# Reading an interface against an aldolase/citrate lyase family protein

Our target is an aldolase/citrate lyase family protein from *Kitasatospora purpeofusca*.

Target sequence: MRPARFAHEPAATGPGPRSGAGPGTRDSRPGAPTQVWALVESPRAILSPPGIVRTPGLAGVLFGAADYAVAAGCRITSRAMWYPRCQIVTAAAAAGIPAVDTPYFRLDDPDGLRQEALEAVELGFSGKVAVHPRQLPVIARAFTPGPGELEAARTVLAA

Starting binder, our first template: MKLEAKLSDDALFTIIVYSKKGDFIINLTKDGTYIVYLYDPDGDVEVYEFDDDELVDFLEDLEIDFDDDDDDDDDDFVLYIVFNPDFLRR

In silico complex, binder last:
Amino acid sequence: MRPARFAHEPAATGPGPRSGAGPGTRDSRPGAPTQVWALVESPRAILSPPGIVRTPGLAGVLFGAADYAVAAGCRITSRAMWYPRCQIVTAAAAAGIPAVDTPYFRLDDPDGLRQEALEAVELGFSGKVAVHPRQLPVIARAFTPGPGELEAARTVLAA
Amino acid sequence: MKLEAKLSDDALFTIIVYSKKGDFIINLTKDGTYIVYLYDPDGDVEVYEFDDDELVDFLEDLEIDFDDDDDDDDDDFVLYIVFNPDFLRR
Repeated sequence: MRPARFAHEPAATGPGPRSGAGPGTRDSRPGAPTQVWALVESPRAILSPPGIVRTPGLAGVLFGAADYAVAAGCRITSRAMWYPRCQIVTAAAAAGIPAVDTPYFRLDDPDGLRQEALEAVELGFSGKVAVHPRQLPVIARAFTPGPGELEAARTVLAA
Repeated sequence: MKLEAKLSDDALFTIIVYSKKGDFIINLTKDGTYIVYLYDPDGDVEVYEFDDDELVDFLEDLEIDFDDDDDDDDDDFVLYIVFNPDFLRR
């Protein structure tokens, strides 16, 4: 099984020229993410997730629903994606790395994006990929605990 | 593996922006604002704080600039990974 393009430094990633060489924080890698993400997007990868998640140096695991669905011969629906999403989240949790949910490609549908992001939260994903800036606040809001969730968490900790 | 560069005590989420012209990190604070760090060629850093609409406008303008000099097919989109950094702090 092979991680997809992210296992190969998929973009102009790395701390290199963005970090500069000046004094202070510029030299200290101010957050340039020299990180490799494992892309899980095939039935073979879903059936063998431990091999993927054990690759040293992974930032996390990303689910690619579109390519998975093509290879599996299924539609991209909540029901059809439930099993692969559960497998990815479980494997990532066992390895102590984050799992990130597949992109939502209907740019005109913030309600559907929010619904899919909330499902990802319920399943245990740590985040979601966005492919347009307008999706960022919707995803961030879905992954932010609501006021009642914060109060319930405070009550448990105080006990 | 961990992402070290962004984690302030205030960050709820990290947004990693991957583009062919460069990568950078945006931190979402508990106050609902986005902190963006930009490095200029002289090595200075500029720090911007945006609300939702300001961030979206900034990123949409940035993507337009990326597209102006680009006829490439394979790497024309910008990818945003939005995630909770608590796993990285462990």

Every structure here, and every statement about binding, is a computed prediction and not a laboratory measurement.

## Helix two and the neighboring strands

The first candidate carries two substitutions, Asp42 to Tyr and Val56 to Tyr. Binder Asp42 sits in a loop, away from the target. Val56, on helix two, packs against target Pro133, Arg134 and Pro137. Judged against the template, the pair confers diminished predicted binding, so the template stays. Neither new tyrosine holds a steady contact, and binder Asp52 and Glu60 lose packing nearby. Perhaps the bulkier, more polar tyrosine suits this spot less well than compact valine, though the pair is not separated.

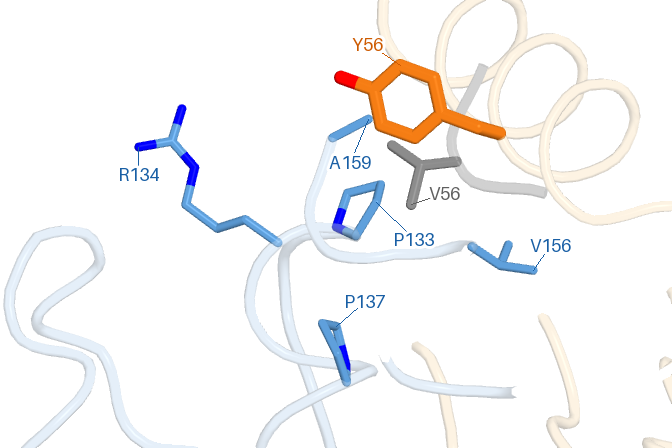
Close-up of Val56 to Tyr, with the old side chain in gray, the new one in orange, and target residues including Pro133, Arg134 and Pro137 in blue. Only one of the repeated predictions is pictured each time, with dashes for its possible hydrogen bonds; a bond that most other predictions lack is treated as absent in the text.

Next come four substitutions: Leu3 to Lys, Ile16 to Leu, Leu28 to Met and Phe83 to Asp. In the template, binder Phe83 packs on target Trp37, Ile16 grazes that same tryptophan, Leu28 lies lightly against Ala140, and Leu3 touches nothing. Relative to the template, this candidate is predicted to be an equivalent binder, and it is not carried forward. Asp83 makes no steady contact, and binder Tyr18 gives up its hydrogen bond to Trp37. But the pose shifts, and binder Phe66 and Phe77 now pack on target Val131 and Phe6. Those hydrophobic contacts may offset the losses.

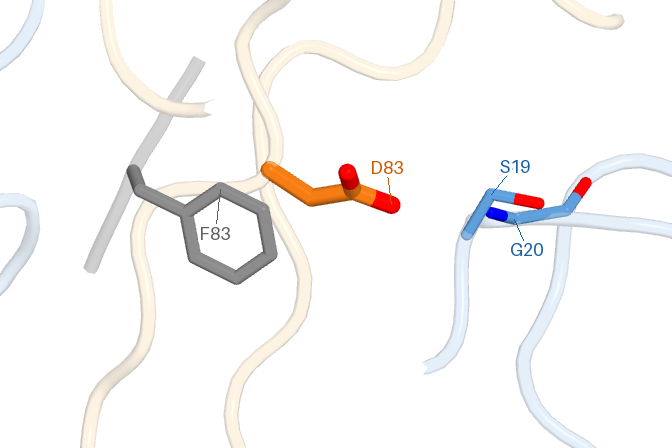
Close-up of Phe83 to Asp near target Ser19 and Gly20, with the old binder laid onto the new pose.

The third candidate pairs Leu28 to Pro, on strand two, with Leu55 to Phe, on helix two. Both leucines make only light contact, with target Ala140 and Leu136 respectively. This variant is predicted to bind the target far less tightly than the template, which we keep. The model no longer settles on a reliable placement, so there are no new contacts to interpret. Proline lacks the backbone hydrogen that strands use for pairing, which may hurt the fold, but the larger Phe55 could equally be at fault.

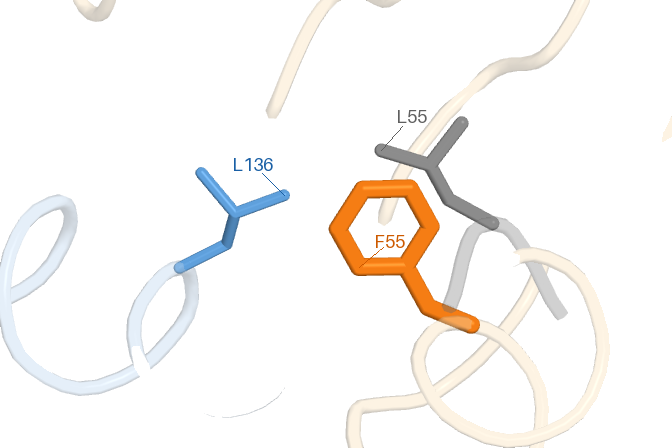
Close-up of Leu55 to Phe beside target Leu136.

## Away from the contact surface, then back to helix two

Now Lys20 to Tyr, in a loop, and Val45 to Glu, on strand four. Neither binder residue touches the target in the template. Judged against that template, the two substitutions together confer improved predicted binding, and this candidate becomes the new template. Neither new side chain reaches the target either. The pose shifts, but the contacts do not explain the gain.

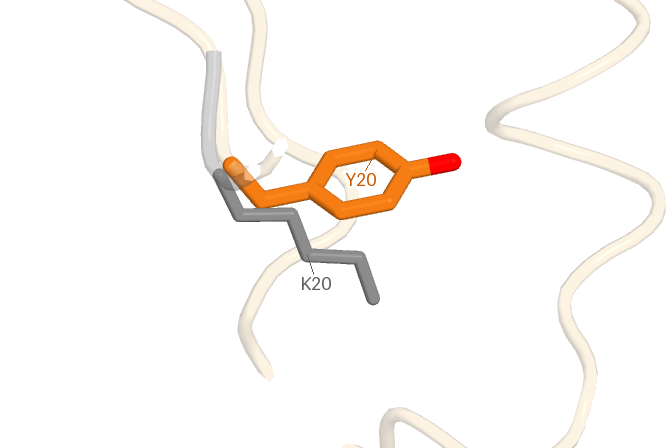
Close-up of Lys20 to Tyr, with the old binder laid onto the new pose and no target residue close enough to be drawn.

With that template, we take Asp40 to Ser and Asp52 to Met. Asp40 is free of the target; Asp52, on helix two, packs on target Pro137 and forms a salt bridge with Arg141. Relative to the template, this candidate is modelled as a poorer binder, and it is set aside. Met52 still packs on Pro137 and adds Leu136, but it carries no charge to pair with Arg141. Losing that salt bridge is a likely cost. Binder Ile81 also loses its packing on target Trp37 and Leu62.

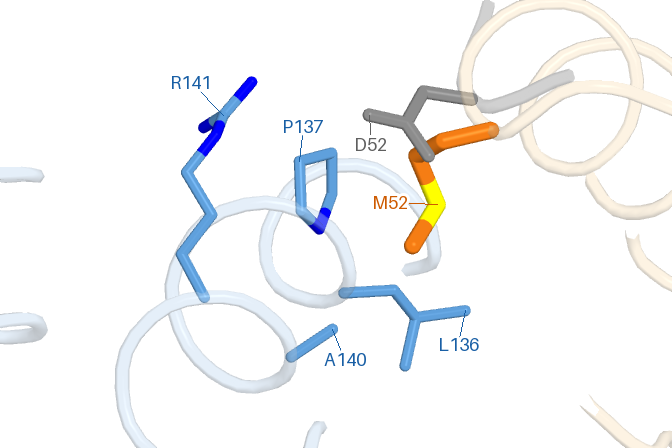
Close-up of Asp52 to Met, with target Leu136, Pro137, Ala140 and Arg141.

## Strands one and five

Four substitutions arrive together: Leu3 to Ala, Leu12 to Phe, Val82 to Arg and Leu88 to Ile. Binder Val82, on strand five, pairs backbone to backbone with target Lys128 and packs on Ile139. Leu12 lightly touches Thr144, Leu88 lightly touches Gln35, and Leu3 touches nothing. This variant is predicted to bind less tightly than the template, which remains in place. The binder takes up a different pose: Arg82 now pairs with Ser126 through its backbone and packs on Ser126 and Phe143, while Phe12 packs on Leu150. Replacing a greasy valine with a charged arginine is a plausible cause, but four changes are tangled here.

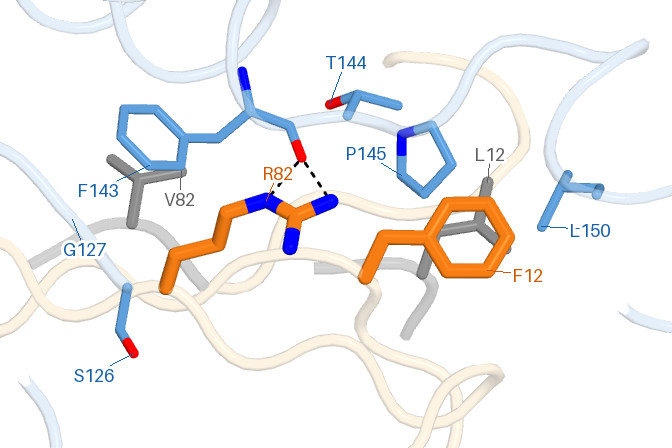
Close-up of Val82 to Arg and Leu12 to Phe around target Ser126, Phe143, Thr144 and Leu150, with the old binder laid onto the new pose.

The next candidate has Glu46 to Arg, on strand four, and Ile64 to Tyr, in a loop. Neither binder residue contacts the target. Judged against the template, the pair confers no real change in predicted binding, and the template stands. The new side chains remain clear of the target too, which fits the flat result, even though the pose moves somewhat.

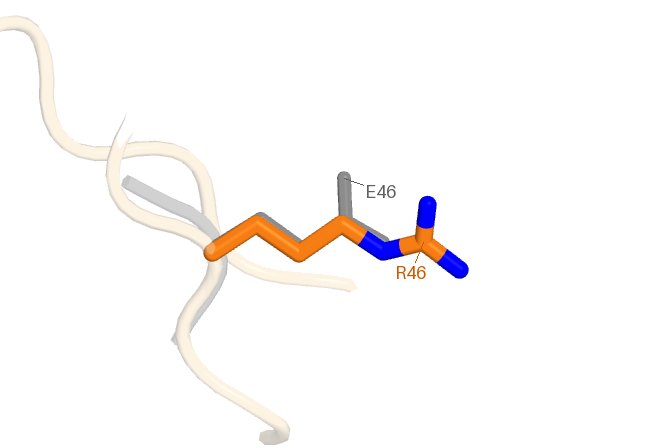
Close-up of Glu46 to Arg, with the old binder laid onto the new pose and no target residue close enough to be drawn.

Ile15 to Val and Tyr80 to Gln take us to the middle of the interface. Binder Ile15 packs on target Leu136. Tyr80 pairs with Ala130 through its backbone, and packs on Ala130, Val131, His132, Pro133 and Leu136. Relative to the template, this candidate is computed to be a far poorer binder, so we do not adopt it. Gln80 keeps the backbone pairing but none of that packing, and Val15 only grazes Leu136. The likeliest reason is the loss of a broad aromatic surface, with the shorter valine perhaps adding to it.

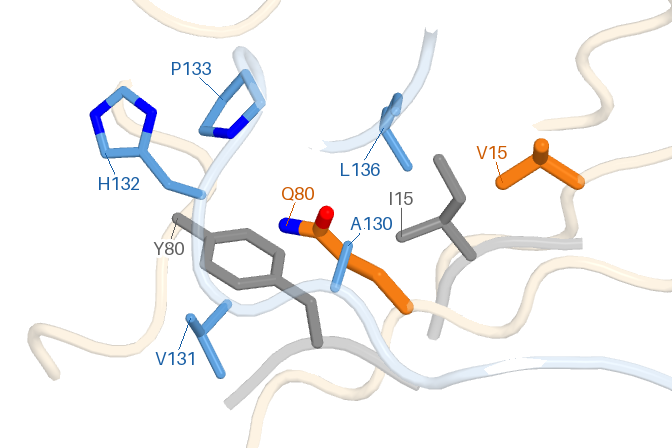
Close-up of Tyr80 to Gln and Ile15 to Val, with target Ala130, Val131, His132, Pro133 and Leu136.

Then Tyr18 to Trp, on strand one, with Asp52 to Glu. Binder Tyr18 packs on target Trp37 and hydrogen-bonds to it; Asp52 again holds Pro137 and Arg141. This variant is expected to bind about as tightly as the template, which is retained. Trp18 has no steady contact, though binder Ile16 now packs on Trp37. Glu52 preserves both the packing and the salt bridge, as its matching negative charge would suggest.

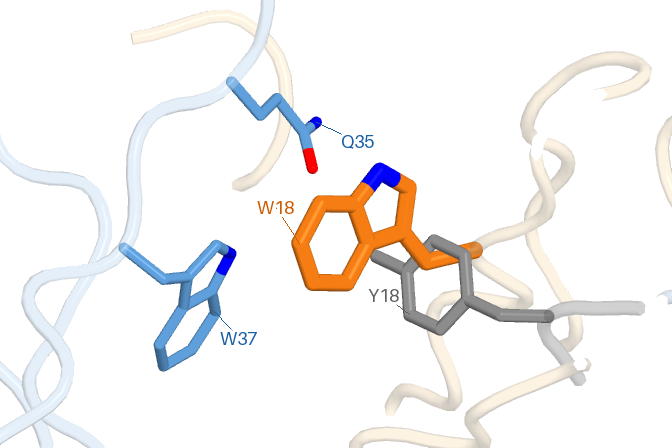
Close-up of Tyr18 to Trp near target Gln35 and Trp37.

Next are Phe13 to Val, on strand one, and Phe87 to Leu, on helix three. Binder Phe13 packs on target Phe143, and Phe87 on Gly96, Ile97 and Pro98. Judged against the template, the pair confers improved predicted binding and is carried forward as the new template. Val13 packs on both Ala140 and Phe143, while Leu87 turns to Ser126. Smaller hydrophobic side chains may let the binder settle better here, but we cannot divide the credit.

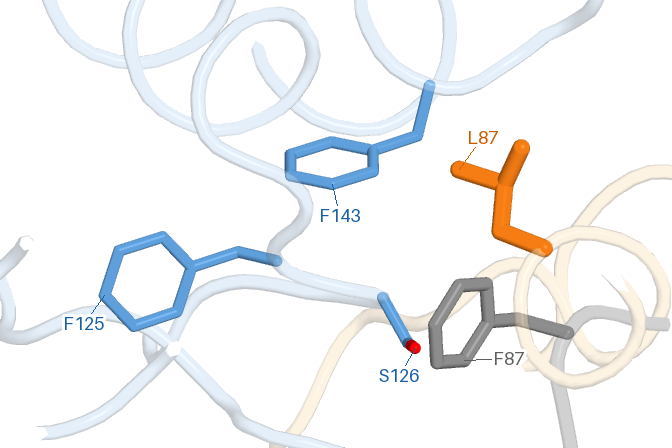
Close-up of Phe87 to Leu, with target Phe125, Ser126 and Phe143 and the old binder laid onto the new pose.

## Strand two and helix three

Four more substitutions follow: Lys2 to Ser, Leu28 to Tyr, Glu46 to Thr and Glu63 to Tyr. Binder Leu28 lightly touches target Ala140, Arg141 and Thr144, and Glu63 packs on Pro133. Lys2 and Glu46 touch nothing. Relative to the template, this candidate is predicted to be a better binder, and it takes over as the template. Tyr28 now packs firmly on Ala140, whereas Tyr63 leaves Pro133. The larger surface at position 28 may help, but no variant isolates it.

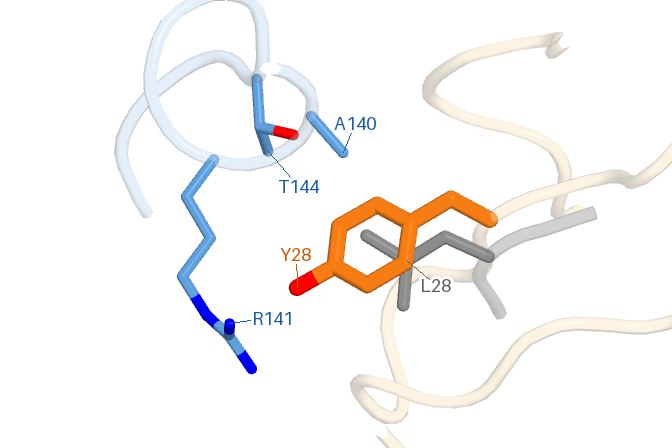
Close-up of Leu28 to Tyr, with target Ala140, Arg141 and Thr144.

From there, Glu4 to Ile, on helix one, and Tyr37 to Phe, on strand three. Neither binder residue contacts the target beforehand. This variant is predicted to bind about as tightly as the template, which we keep. Ile4 gains packing on target Gly31, and binder Ile81 packs on Leu62, but Val13 lets go of Phe143. These small exchanges may roughly cancel.

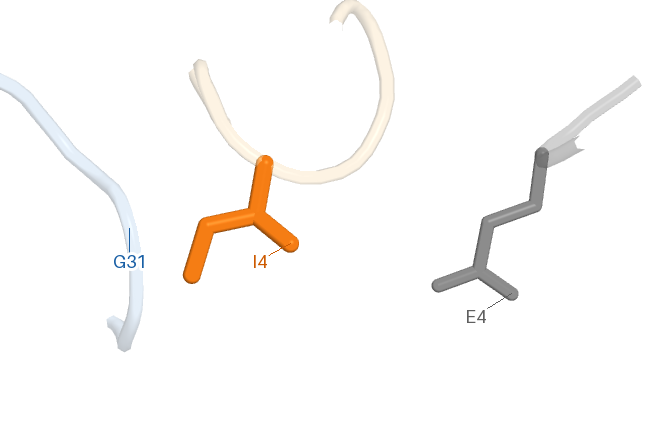
Close-up of Glu4 to Ile near target Gly31, with the old binder laid onto the new pose.

The following candidate carries Tyr28 to Phe and Leu88 to Phe. Binder Tyr28 packs on target Ala140; Leu88, on helix three, packs on Pro98. Judged against the template, the two confer no clear change in modelled binding, and the template holds. Phe28 packs on Ala140 and Arg141. Phe88 spreads over Gly96, Ile97 and Pro98, and its backbone hydrogen-bonds to Ser126. The extra contacts bring no predicted gain, and why is not evident from the contacts.

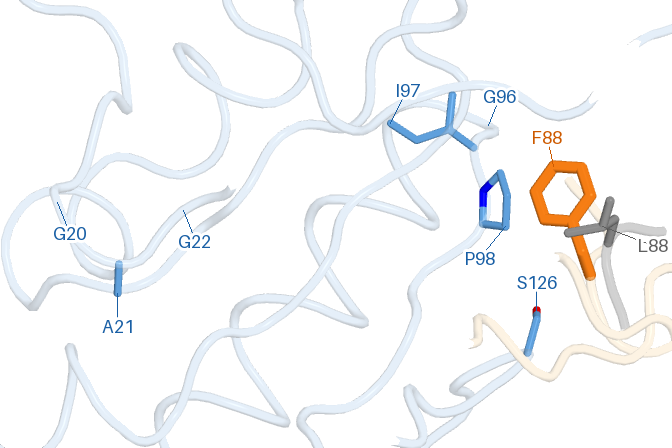
Close-up of Leu88 to Phe, with target Gly96, Ile97, Pro98 and Ser126 among the residues drawn.

## Strand five and its flanks

Glu4 to Arg, Leu55 to Arg, Leu79 to Phe and Phe83 to Leu make up the next candidate. Binder Leu79 packs on target Phe6, Leu55 lightly meets Leu136, Phe83 brushes Ser126 and Gly127, and Glu4 is free. Relative to the template, this is predicted to be a much poorer binder, and it goes no further. No dependable placement emerges, so new contacts cannot be read. A charged arginine facing Leu136 is one suspect among four.

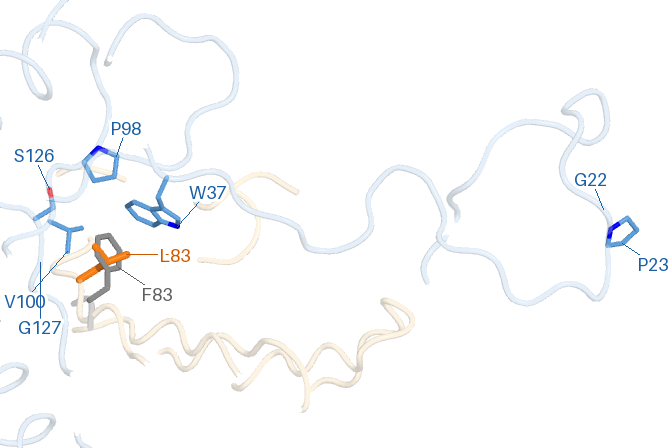
Close-up of Phe83 to Leu, with target Trp37, Pro98, Ser126 and Gly127 among the residues drawn.

Now Tyr39 to Gln, on strand three, and Asn84 to Lys, in the loop after strand five. Binder Tyr39 touches nothing. Asn84 pairs with target Ser126 through its backbone, and its side chain hydrogen-bonds to the backbone of Phe143. This variant is predicted to bind about as tightly as the template, which is unchanged. Lys84 keeps the backbone pairing and packs on Ser126 and Phe143, which may compensate for the lost side-chain bond.

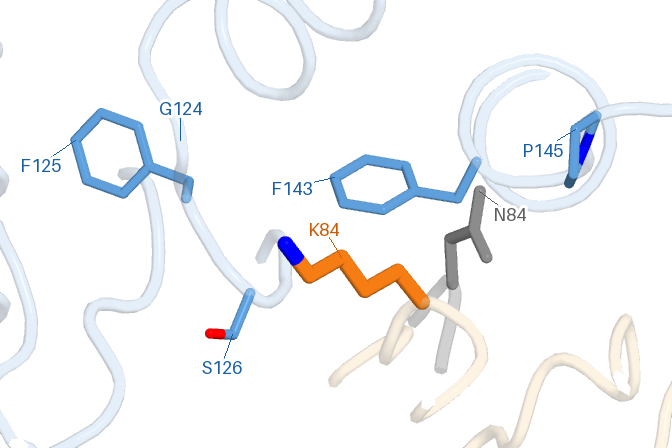
Close-up of Asn84 to Lys, with target Ser126 and Phe143 among the residues drawn.

Finally, Leu79 to Ala and Leu88 to Val. Binder Leu79 packs on target Phe6, and Leu88 on Pro98. Judged against the template, the pair confers no change in predicted binding, and the template remains. Ala79 only grazes Ala130, while Val88 packs on Ile97 and Pro98. The retained hydrophobic contact at position 88 may make up for the trimmed residue 79.

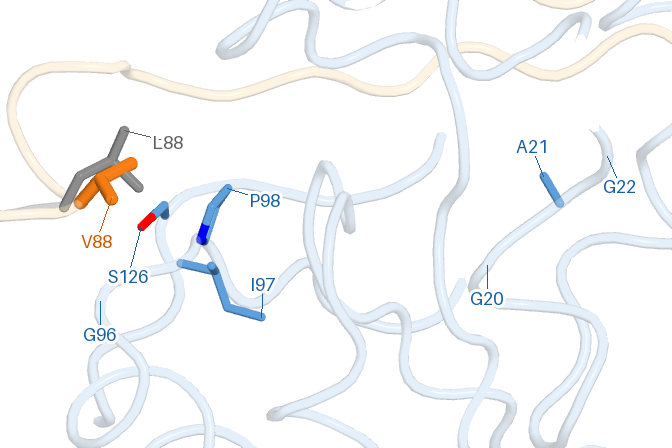
Close-up of Leu88 to Val, with target Ile97, Pro98 and Ser126 among the residues drawn.

## The whole interface, and what this target wants

The best design overall is the template set by Lys2 to Ser, Leu28 to Tyr, Glu46 to Thr and Glu63 to Tyr, built on the two earlier gains. It is predicted to bind far better than the starting binder.

Final binder: MSLEAKLSDDALVTIIVYSYKGDFIINYTKDGTYIVYLYDPDGDETVYEFDDDELVDFLEDLYIDFDDDDDDDDDDFVLYIVFNPDLLRR

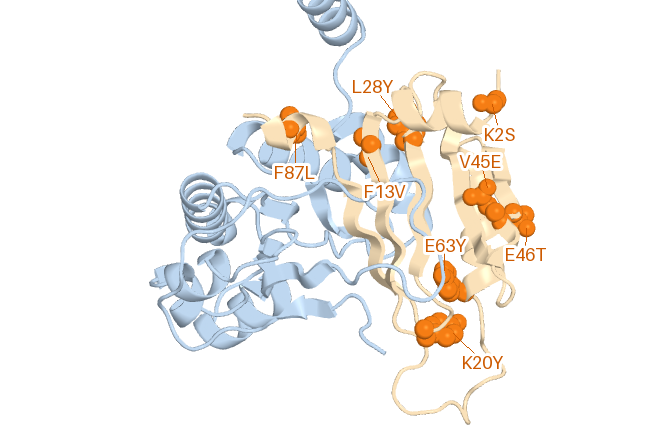
The whole final complex, with the target in pale blue, the binder in pale orange, and side chains that differ from the start as orange spheres.

What do the predictions favor? At the center, binder Tyr80 covers target Ala130 through Pro133 and Leu136, beside Ile15. Keep a broad aromatic at 80 and a full-sized hydrophobic at 15; shrinking both together is costly. On helix two, position 52 favors a negative charge for Arg141, either aspartate or glutamate, and position 56 a compact hydrophobic such as valine.

On strand five, backbone pairing runs along the target's Lys128 to Ala130 stretch, and a hydrophobic at 82 looks safer than arginine. Valine at 13, leucine at 87 and tyrosine at 28 all belong to improved candidates, though none is proven alone. Positions 84 and 88 appear more forgiving.

As for what to avoid, be wary of proline at 28, and of phenylalanine or arginine at 55. Each appears in a candidate that loses its predicted placement, though always with other changes. And remember that some gains come with substitutions that never touch the target, so contacts alone do not tell the whole story.